Swapping side chains in a minibinder against an archaeal metallopeptidase

The target, an archaeal metallopeptidase or one domain of it, has this sequence: MSKYRERLRVADDFKDVFAIVKDAVEDRFGMRRAGLNLLLQDMPSFIGAYHVLGSNSIVINRYLLNAVKSIARSKEEYNSYIFVVLTHEYLHSLGVVDEYKVRTMTYGLCRDLLGDEHTATIMAKGDPMSYFPELRMLTRLAFGREYEVVKEFDTSNLSYIA

The starting binder, 79 residues long, has this sequence: NVLPLLSFFFWDFADDEDLSREEKKDIYEEFLEWLEKMYEANKKAMEEDGDDDDEDDRIIQKSLEKEIEAVKKLLKELD

Predicted starting complex, target first:
């Protein structure tokens, strides 16, 4: 439990948080996969993310992500938002298609590994708007913004060696 | 829950009893507009990939077609 909380507290990018998601889902449910890409795209404010069944992509709503980044009071709160969203879509990519089941599994995972009062657990119990009520005030923006690909940086080539 | 585009909705507007029929229709129209722009963006990506393996792109394109059709049907039912 505390190892996941500490990892979320110190994570610095999507790759770090997604590694936590994969480890947590494997730890709690015994499931894991590889070969997923992460994409950012602006979407209507009522959608946090999506996964197309059978595809190799998780897509996060950039509009909401940027709003949460500006509202979050700590890196851990921001990382917790990403953790909940990625866990939800990662479970979809593992073949859990039922929305209620994914929400229940995500909540149970957060509760069991992070604790009842952790930011991620509160978000997963309801939805991220329950934790960030400021998101309810977002104007729905016009769409048509281009995709942004979250490149998987090989940190072993760049950061660790240098 | 048979549609292959699996979205994490932060607001269950479809079942929100405080929303009028007209407000729900506006939200579905925004969703449709976004889906259509995704369809065009993915189509462009498929054209730019050329001979590369784009099975993922084909799966996404088909899923968008299904979702667009479903939303259009819902909009007709709200008229």
């Amino acid at each position: 439990m505390s190892k996941y909380r500490e990892r979320l507290r110190v994570a610095d990018d999507f790759k770090d948080v997604f590694a936590i998601v994969k480890d947590a889902v494997e730890d709690r449910f015994g499931m894991r996969r590889a070969g997923l890409n992460l994409l950012l795209q602006d979407m209507p404010s009522f959608i946090g993310a999506y996964h197309v069944l059978g595809s190799n992509s998780i897509v996060i709503n950039r509009y909401l992500l940027n709003a949460v980044k500006s509202i979050a009071r700590s890196k851990e709160e921001y990382n917790s938002y990403i953790f909940v969203v990625l866990t939800h879509e990662y479970l979809h990519s593992l073949g859990v298609v039922d929305e209620y089941k994914v929400r229940t599994m995500t909540y149970g995972l957060c509760r069991d590994l992070l604790g009842d009062e952790h930011t991620a657990t509160i978000m997963a119990k309801g939805d991220p708007m329950s934790y960030f009520p400021e998101l309810r005030m977002l104007t729905r923006l016009a769409f048509g913004r281009e995709y942004e690909v979250v490149k998987e940086f090989d940190t072993s080539n760049l950061s660790y060696i240098a | 829950n048979v549609l292959p585009l699996l979205s994490f909705f932060f607001w269950d507007f479809a079942d929100d009893e405080d929303l009028s029929r007209e407000e729900k229709k506006d939200i579905y129209e925004e969703f449709l507009e976004w889906l259509e722009k995704m369809y065009e963006a993915n189509k462009k990506a498929m054209e730019e990939d050329g001979d590369d393996d784009d099975e993922d792109d084909r799966i996404i394109q088909k899923s968008l077609e299904k979702e667009i059709e479903a939303v259009k049907k819902l909009l007709k039912e709200l008229d």

The site centers on the target's strand from Gly48 to Val52, flanked by loops bearing Phe46 and Leu53, with helical residues Val84, Val85 and His88 nearby. A short binder strand pairs with the target's strand through backbone hydrogen bonds, and two binder helices rest alongside. All structures here are modeled, so every effect on binding is a prediction and not a measurement. Each design is built on, and compared with, the best one so far, called the parent sequence.

The first design carries Phe8Leu and Met38Arg, and is predicted to underperform the parent sequence. On the binder's strand, Phe8 lies against target Val84, Val85, His88 and Arg103. The smaller leucine keeps only Val85 and His88 and loses the backbone bonds to Gly48 and Ala49. In the first helix, Arg38 trades methionine's packing against target Tyr50 for a hydrogen bond. Either change could be costly.

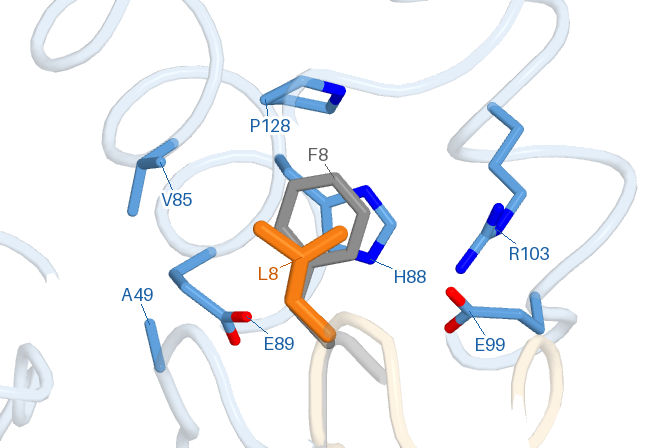
Phe8Leu, with the old side chain in gray, the new one in orange, and target residues including Ala49, Val85 and His88 in blue. In every panel, a dashed line is a polar contact in that particular model; a bond that most other predictions lack is treated as absent in the text.

The Phe10Met, Asp51Gly variant should bind more tightly than the parent sequence. Just past the binder's strand, Met10 keeps phenylalanine's contacts with target Gly48, Leu64, Tyr81, Pro128 and Met129, and adds packing on Phe46 and a backbone bond to Met129. A flexible hydrophobic chain may fit this pocket better than a rigid ring. Binder loop position 51 has no lasting contact either way, though its contribution cannot be excluded. Both swaps are carried forward.

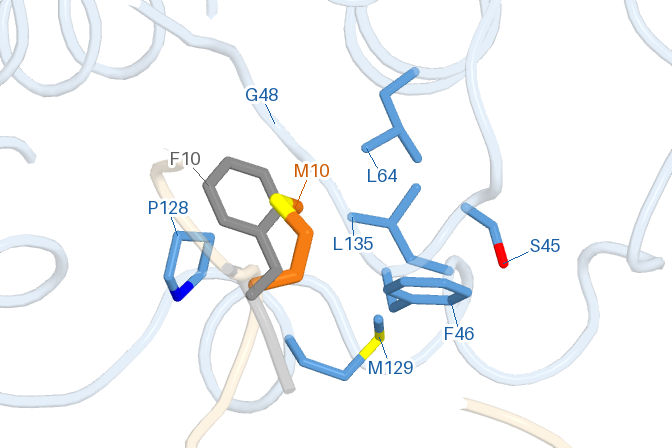
Phe10Met among target Phe46, Leu64, Pro128 and Met129.

With Leu3Trp and Asp52Asn, predicted affinity decreases. Neither binder loop position had a stable contact. The bulky Trp3 only grazes target Leu53, Asn52 gains nothing, and binder Val2 leaves target Val97, perhaps because the tryptophan disturbs the start of the chain.

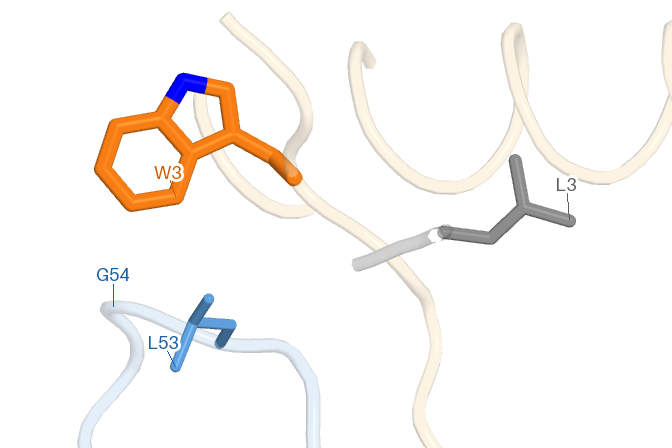
Leu3Trp near target Leu53 and Gly54, with the old binder superposed on the new pose.

The binder carrying Pro4Arg and Phe13Met is predicted to fall far short of the parent sequence. Binder Pro4 packs against target Leu53 and bonds to its backbone. Arginine does neither, and the backbone bond from binder Leu6 to target His51 disappears too. Proline's rigid ring may hold the strand's entrance in shape. Met13, in a binder loop, sits closer against target Phe46 than phenylalanine did, evidently without compensating.

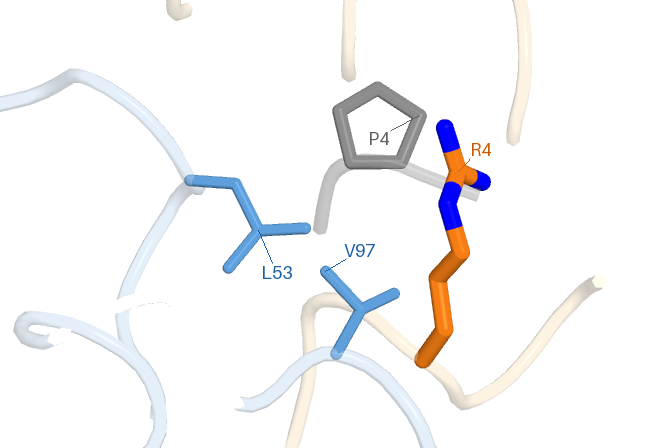
Pro4Arg near target Leu53 and Val97, with the old binder superposed on the new pose.

The Trp34Ser, Met38Asp variant is expected to bind much less tightly. From the binder's first helix, Trp34 covers target Met43, Pro44, Ile47 and Tyr50, with Met38 also on Tyr50. Ser34 reaches only target Phe143, and Asp38 merely brushes Arg145 and Tyr147. The binder shifts and loses backbone bonds to target Leu53 and His51, suggesting that small polar residues cannot anchor this helix.

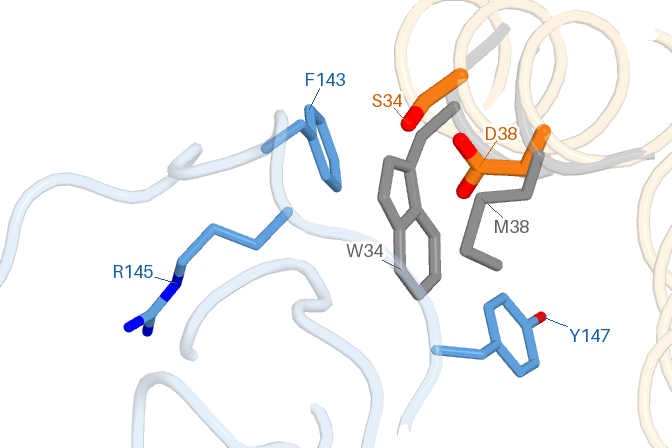
Trp34Ser and Met38Asp near target Phe143, Arg145 and Tyr147, with the old binder superposed on the new pose.

With Asp26Ala and Ala41Val, both in the first helix, computed affinity drops sharply. Ala26 gives up a glancing contact with target Arg140, while Val41 packs more fully on target Arg145. Farther away, binder Pro4 loses its bond to target Leu53 and binder Leu5 leaves target Tyr50. The modest local changes do not explain so large a loss.

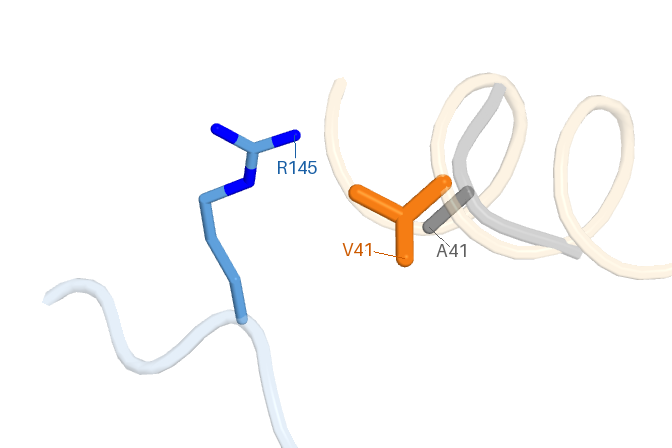
Ala41Val beside target Arg145.

A design with Val2Ala and Phe9Ala is predicted to perform far worse than the parent sequence. Near the binder's tip, Ala2 no longer reaches target Val97. On the strand, Ala9 keeps a backbone bond to target Arg103 but loses the ring's contacts with Phe46 and Ile47. Both swaps remove hydrophobic surface, the likely cost.

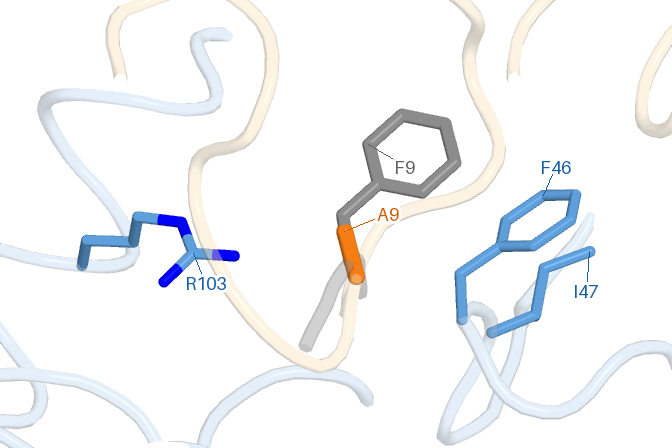
Phe9Ala near target Phe46, Ile47 and Arg103.

The Leu5Pro, Glu23Asp variant should bind far more weakly. Binder Leu5 rests on target Tyr50 and Val52, whereas Pro5 touches Leu53 instead, and neighboring Pro4 loses its backbone bond. Proline lacks an amide hydrogen and restricts the backbone, so it probably distorts the strand. Asp23, in the first helix, gains only a faint contact with target Arg140.

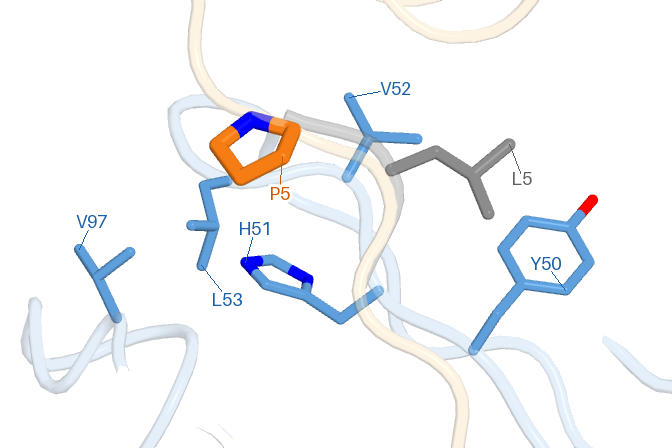
Leu5Pro beside target Tyr50, Val52 and Leu53.

With Leu6Met and Ser7Val, both on the binder's strand, predicted affinity increases. Met6 retains the backbone bond to target His51 and the packing on Leu53 and His92, though it leaves Val97. Ser7 only skimmed target Ala49, Tyr50, Glu89 and Glu99, while Val7 settles against Ile47. Valine's branched, nonpolar side chain also favors strand geometry, a plausible benefit, although the swaps are not tested apart. Both join the parent sequence.

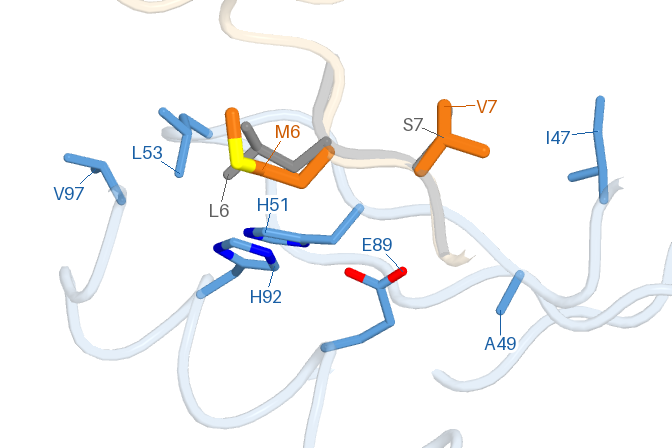
Leu6Met and Ser7Val among target Ile47, His51, Leu53 and His92.

The binder carrying Phe8Ile and Asn42Glu is predicted to underperform the parent sequence by a wide margin. Ile8 preserves the backbone pairing with target Gly48 and Ala49 and packs on Val85, His88 and Glu89, but loses packing on Ala49, Val84 and Pro128. Like leucine, it seems unable to fill the ring's space. Binder helix position 42 stays clear of the target.

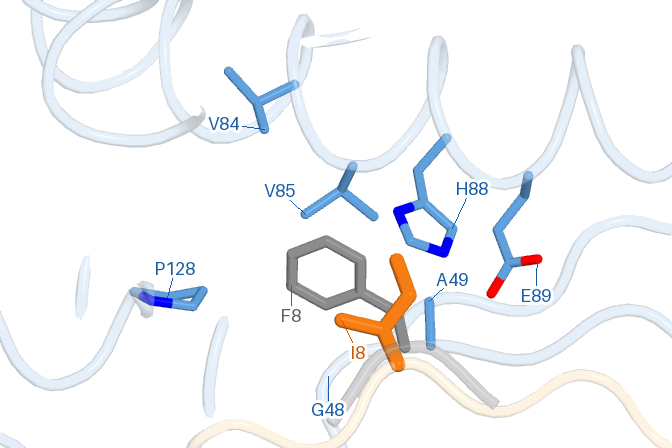
Phe8Ile among target Ala49, Val84, Val85, His88 and Pro128.

The Leu5Ser, Trp34His variant is expected to bind much more weakly. Binder Ser5 gives up packing on target Tyr50 and forms a backbone bond to Leu53. Binder His34, smaller and more polar than tryptophan, abandons the patch around target Met43 and Ile47 for Phe143. The binder adopts a different pose, plausibly because two hydrophobic supports vanish together.

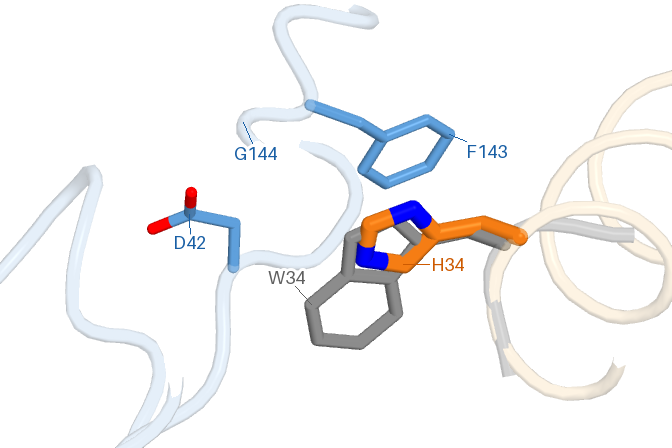
Trp34His near target Asp42, Phe143 and Gly144, with the old binder superposed on the new pose.

With Leu3Gln and Met10His, modeled affinity falls steeply. Binder position 3 grazes target Leu53 as before. His10, however, loses all of methionine's pocket contacts and its backbone bonds to target Phe46 and Met129, making only a backbone bond to Arg103. A polar ring appears poorly suited to this largely nonpolar pocket.

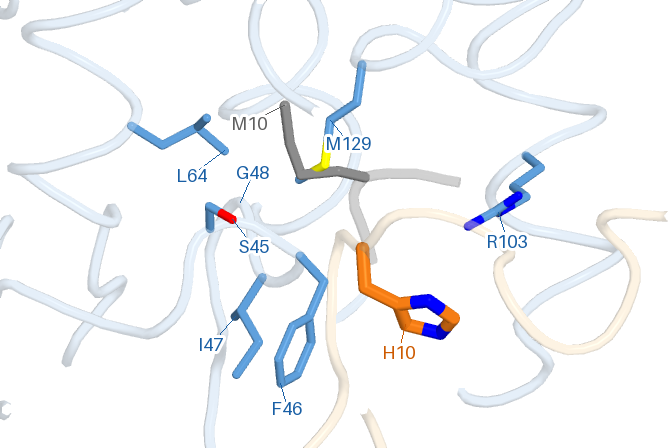
Met10His near target Phe46, Leu64, Arg103 and Met129.

A design with Phe8Lys and Trp11Tyr is predicted to trail far behind the parent sequence. Binder Lys8 loses the strand pairing and only brushes target Ala49, His88, Glu89 and Glu99. The nearby acids apparently cannot repay the loss of aromatic packing. In the following binder loop, Tyr11 keeps target Met129 but lacks tryptophan's reach to Phe46 and Asp127.

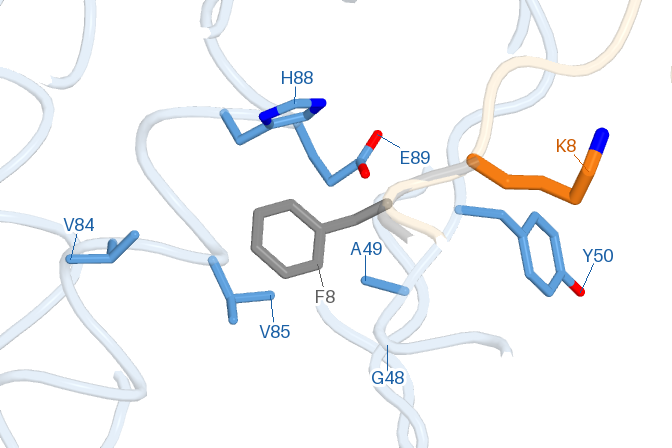
Phe8Lys among target Ala49, Val85, His88 and Glu89.

The Pro4Ser, Glu33Asp variant should bind far less tightly. Binder Ser4 loses hold of target Leu53, the pose shifts, and binder Met6 parts from target His51, Leu53 and His92. Binder helix position 33 has no persistent contact either way. The resemblance to Pro4Arg supports the idea that proline organizes this end of the strand.

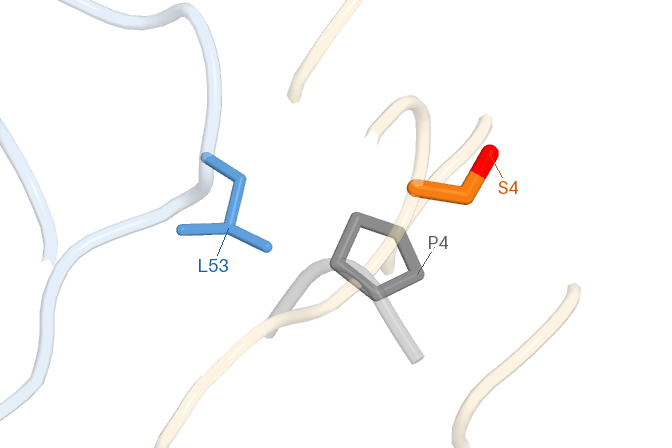
Pro4Ser near target Leu53, with the old binder superposed on the new pose.

With Phe8Trp and Met10Tyr, predicted affinity decreases greatly. Binder Trp8 keeps the strand pairing and most of phenylalanine's packing. Binder Tyr10 stays in its pocket and hydrogen-bonds to target Tyr81, but loses packing on Phe46 and the backbone bond to Met129. Binder Trp11 also leaves target Asp127 and Met129. The larger rings may crowd the site, though the many surviving contacts leave the size of the drop partly unexplained.

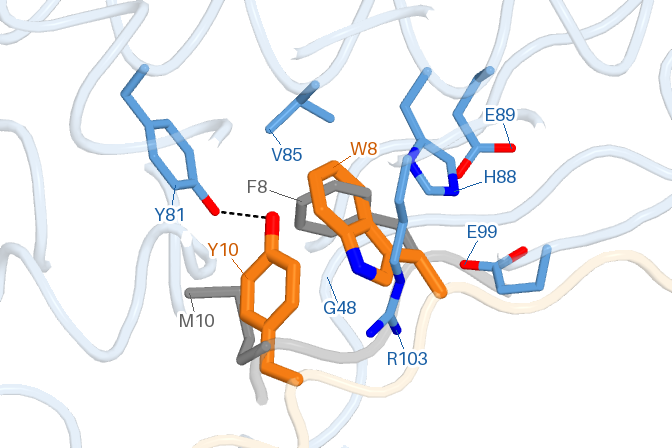
Phe8Trp and Met10Tyr near target Gly48, Tyr81, Val85 and His88.

The best design overall combines Leu6Met, Ser7Val, Phe10Met and Asp51Gly. It has a confidently modeled interface and is predicted to bind far better than the starting binder.

Its sequence is: NVLPLMVFFMWDFADDEDLSREEKKDIYEEFLEWLEKMYEANKKAMEEDGGDDDEDDRIIQKSLEKEIEAVKKLLKELD

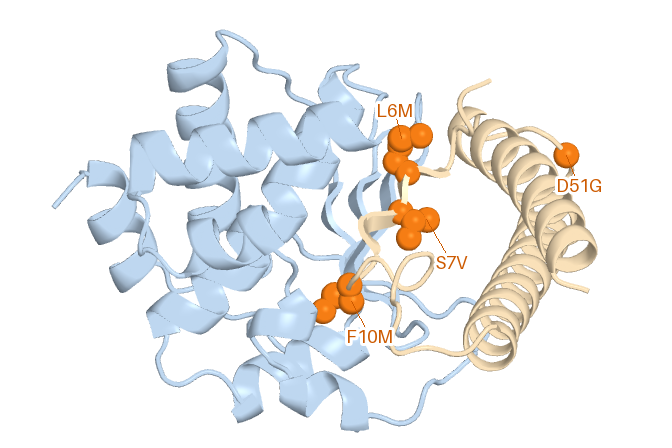
The final complex, with the target in pale blue, the binder in pale orange and the side chains changed from the start as orange spheres.

For this target, the predictions favor a hydrophobic binder strand paired with the backbone of target Gly48, Ala49 and His51. On the binder, they favor proline at 4 against target Leu53, leucine at 5 on Tyr50, methionine at 6 by His92, and valine at 7 on Ile47. Binder position 8 does best with phenylalanine against target Val84, Val85 and His88, and position 10 with flexible methionine among Leu64, Tyr81 and Met129. Binder Phe9 and Trp11 add aromatic packing on target Phe46, while Trp34 and Met38 supply broad hydrophobic cover around target Tyr50.

The predictions disfavor replacing binder Pro4, putting proline at 5, shrinking Phe9, placing small or polar residues at 34 and 38, and using aliphatic, charged or oversized residues at 8 or polar rings at 10. Because the swaps come in pairs, these preferences are inferences, firmest where different replacements at one position tell the same story.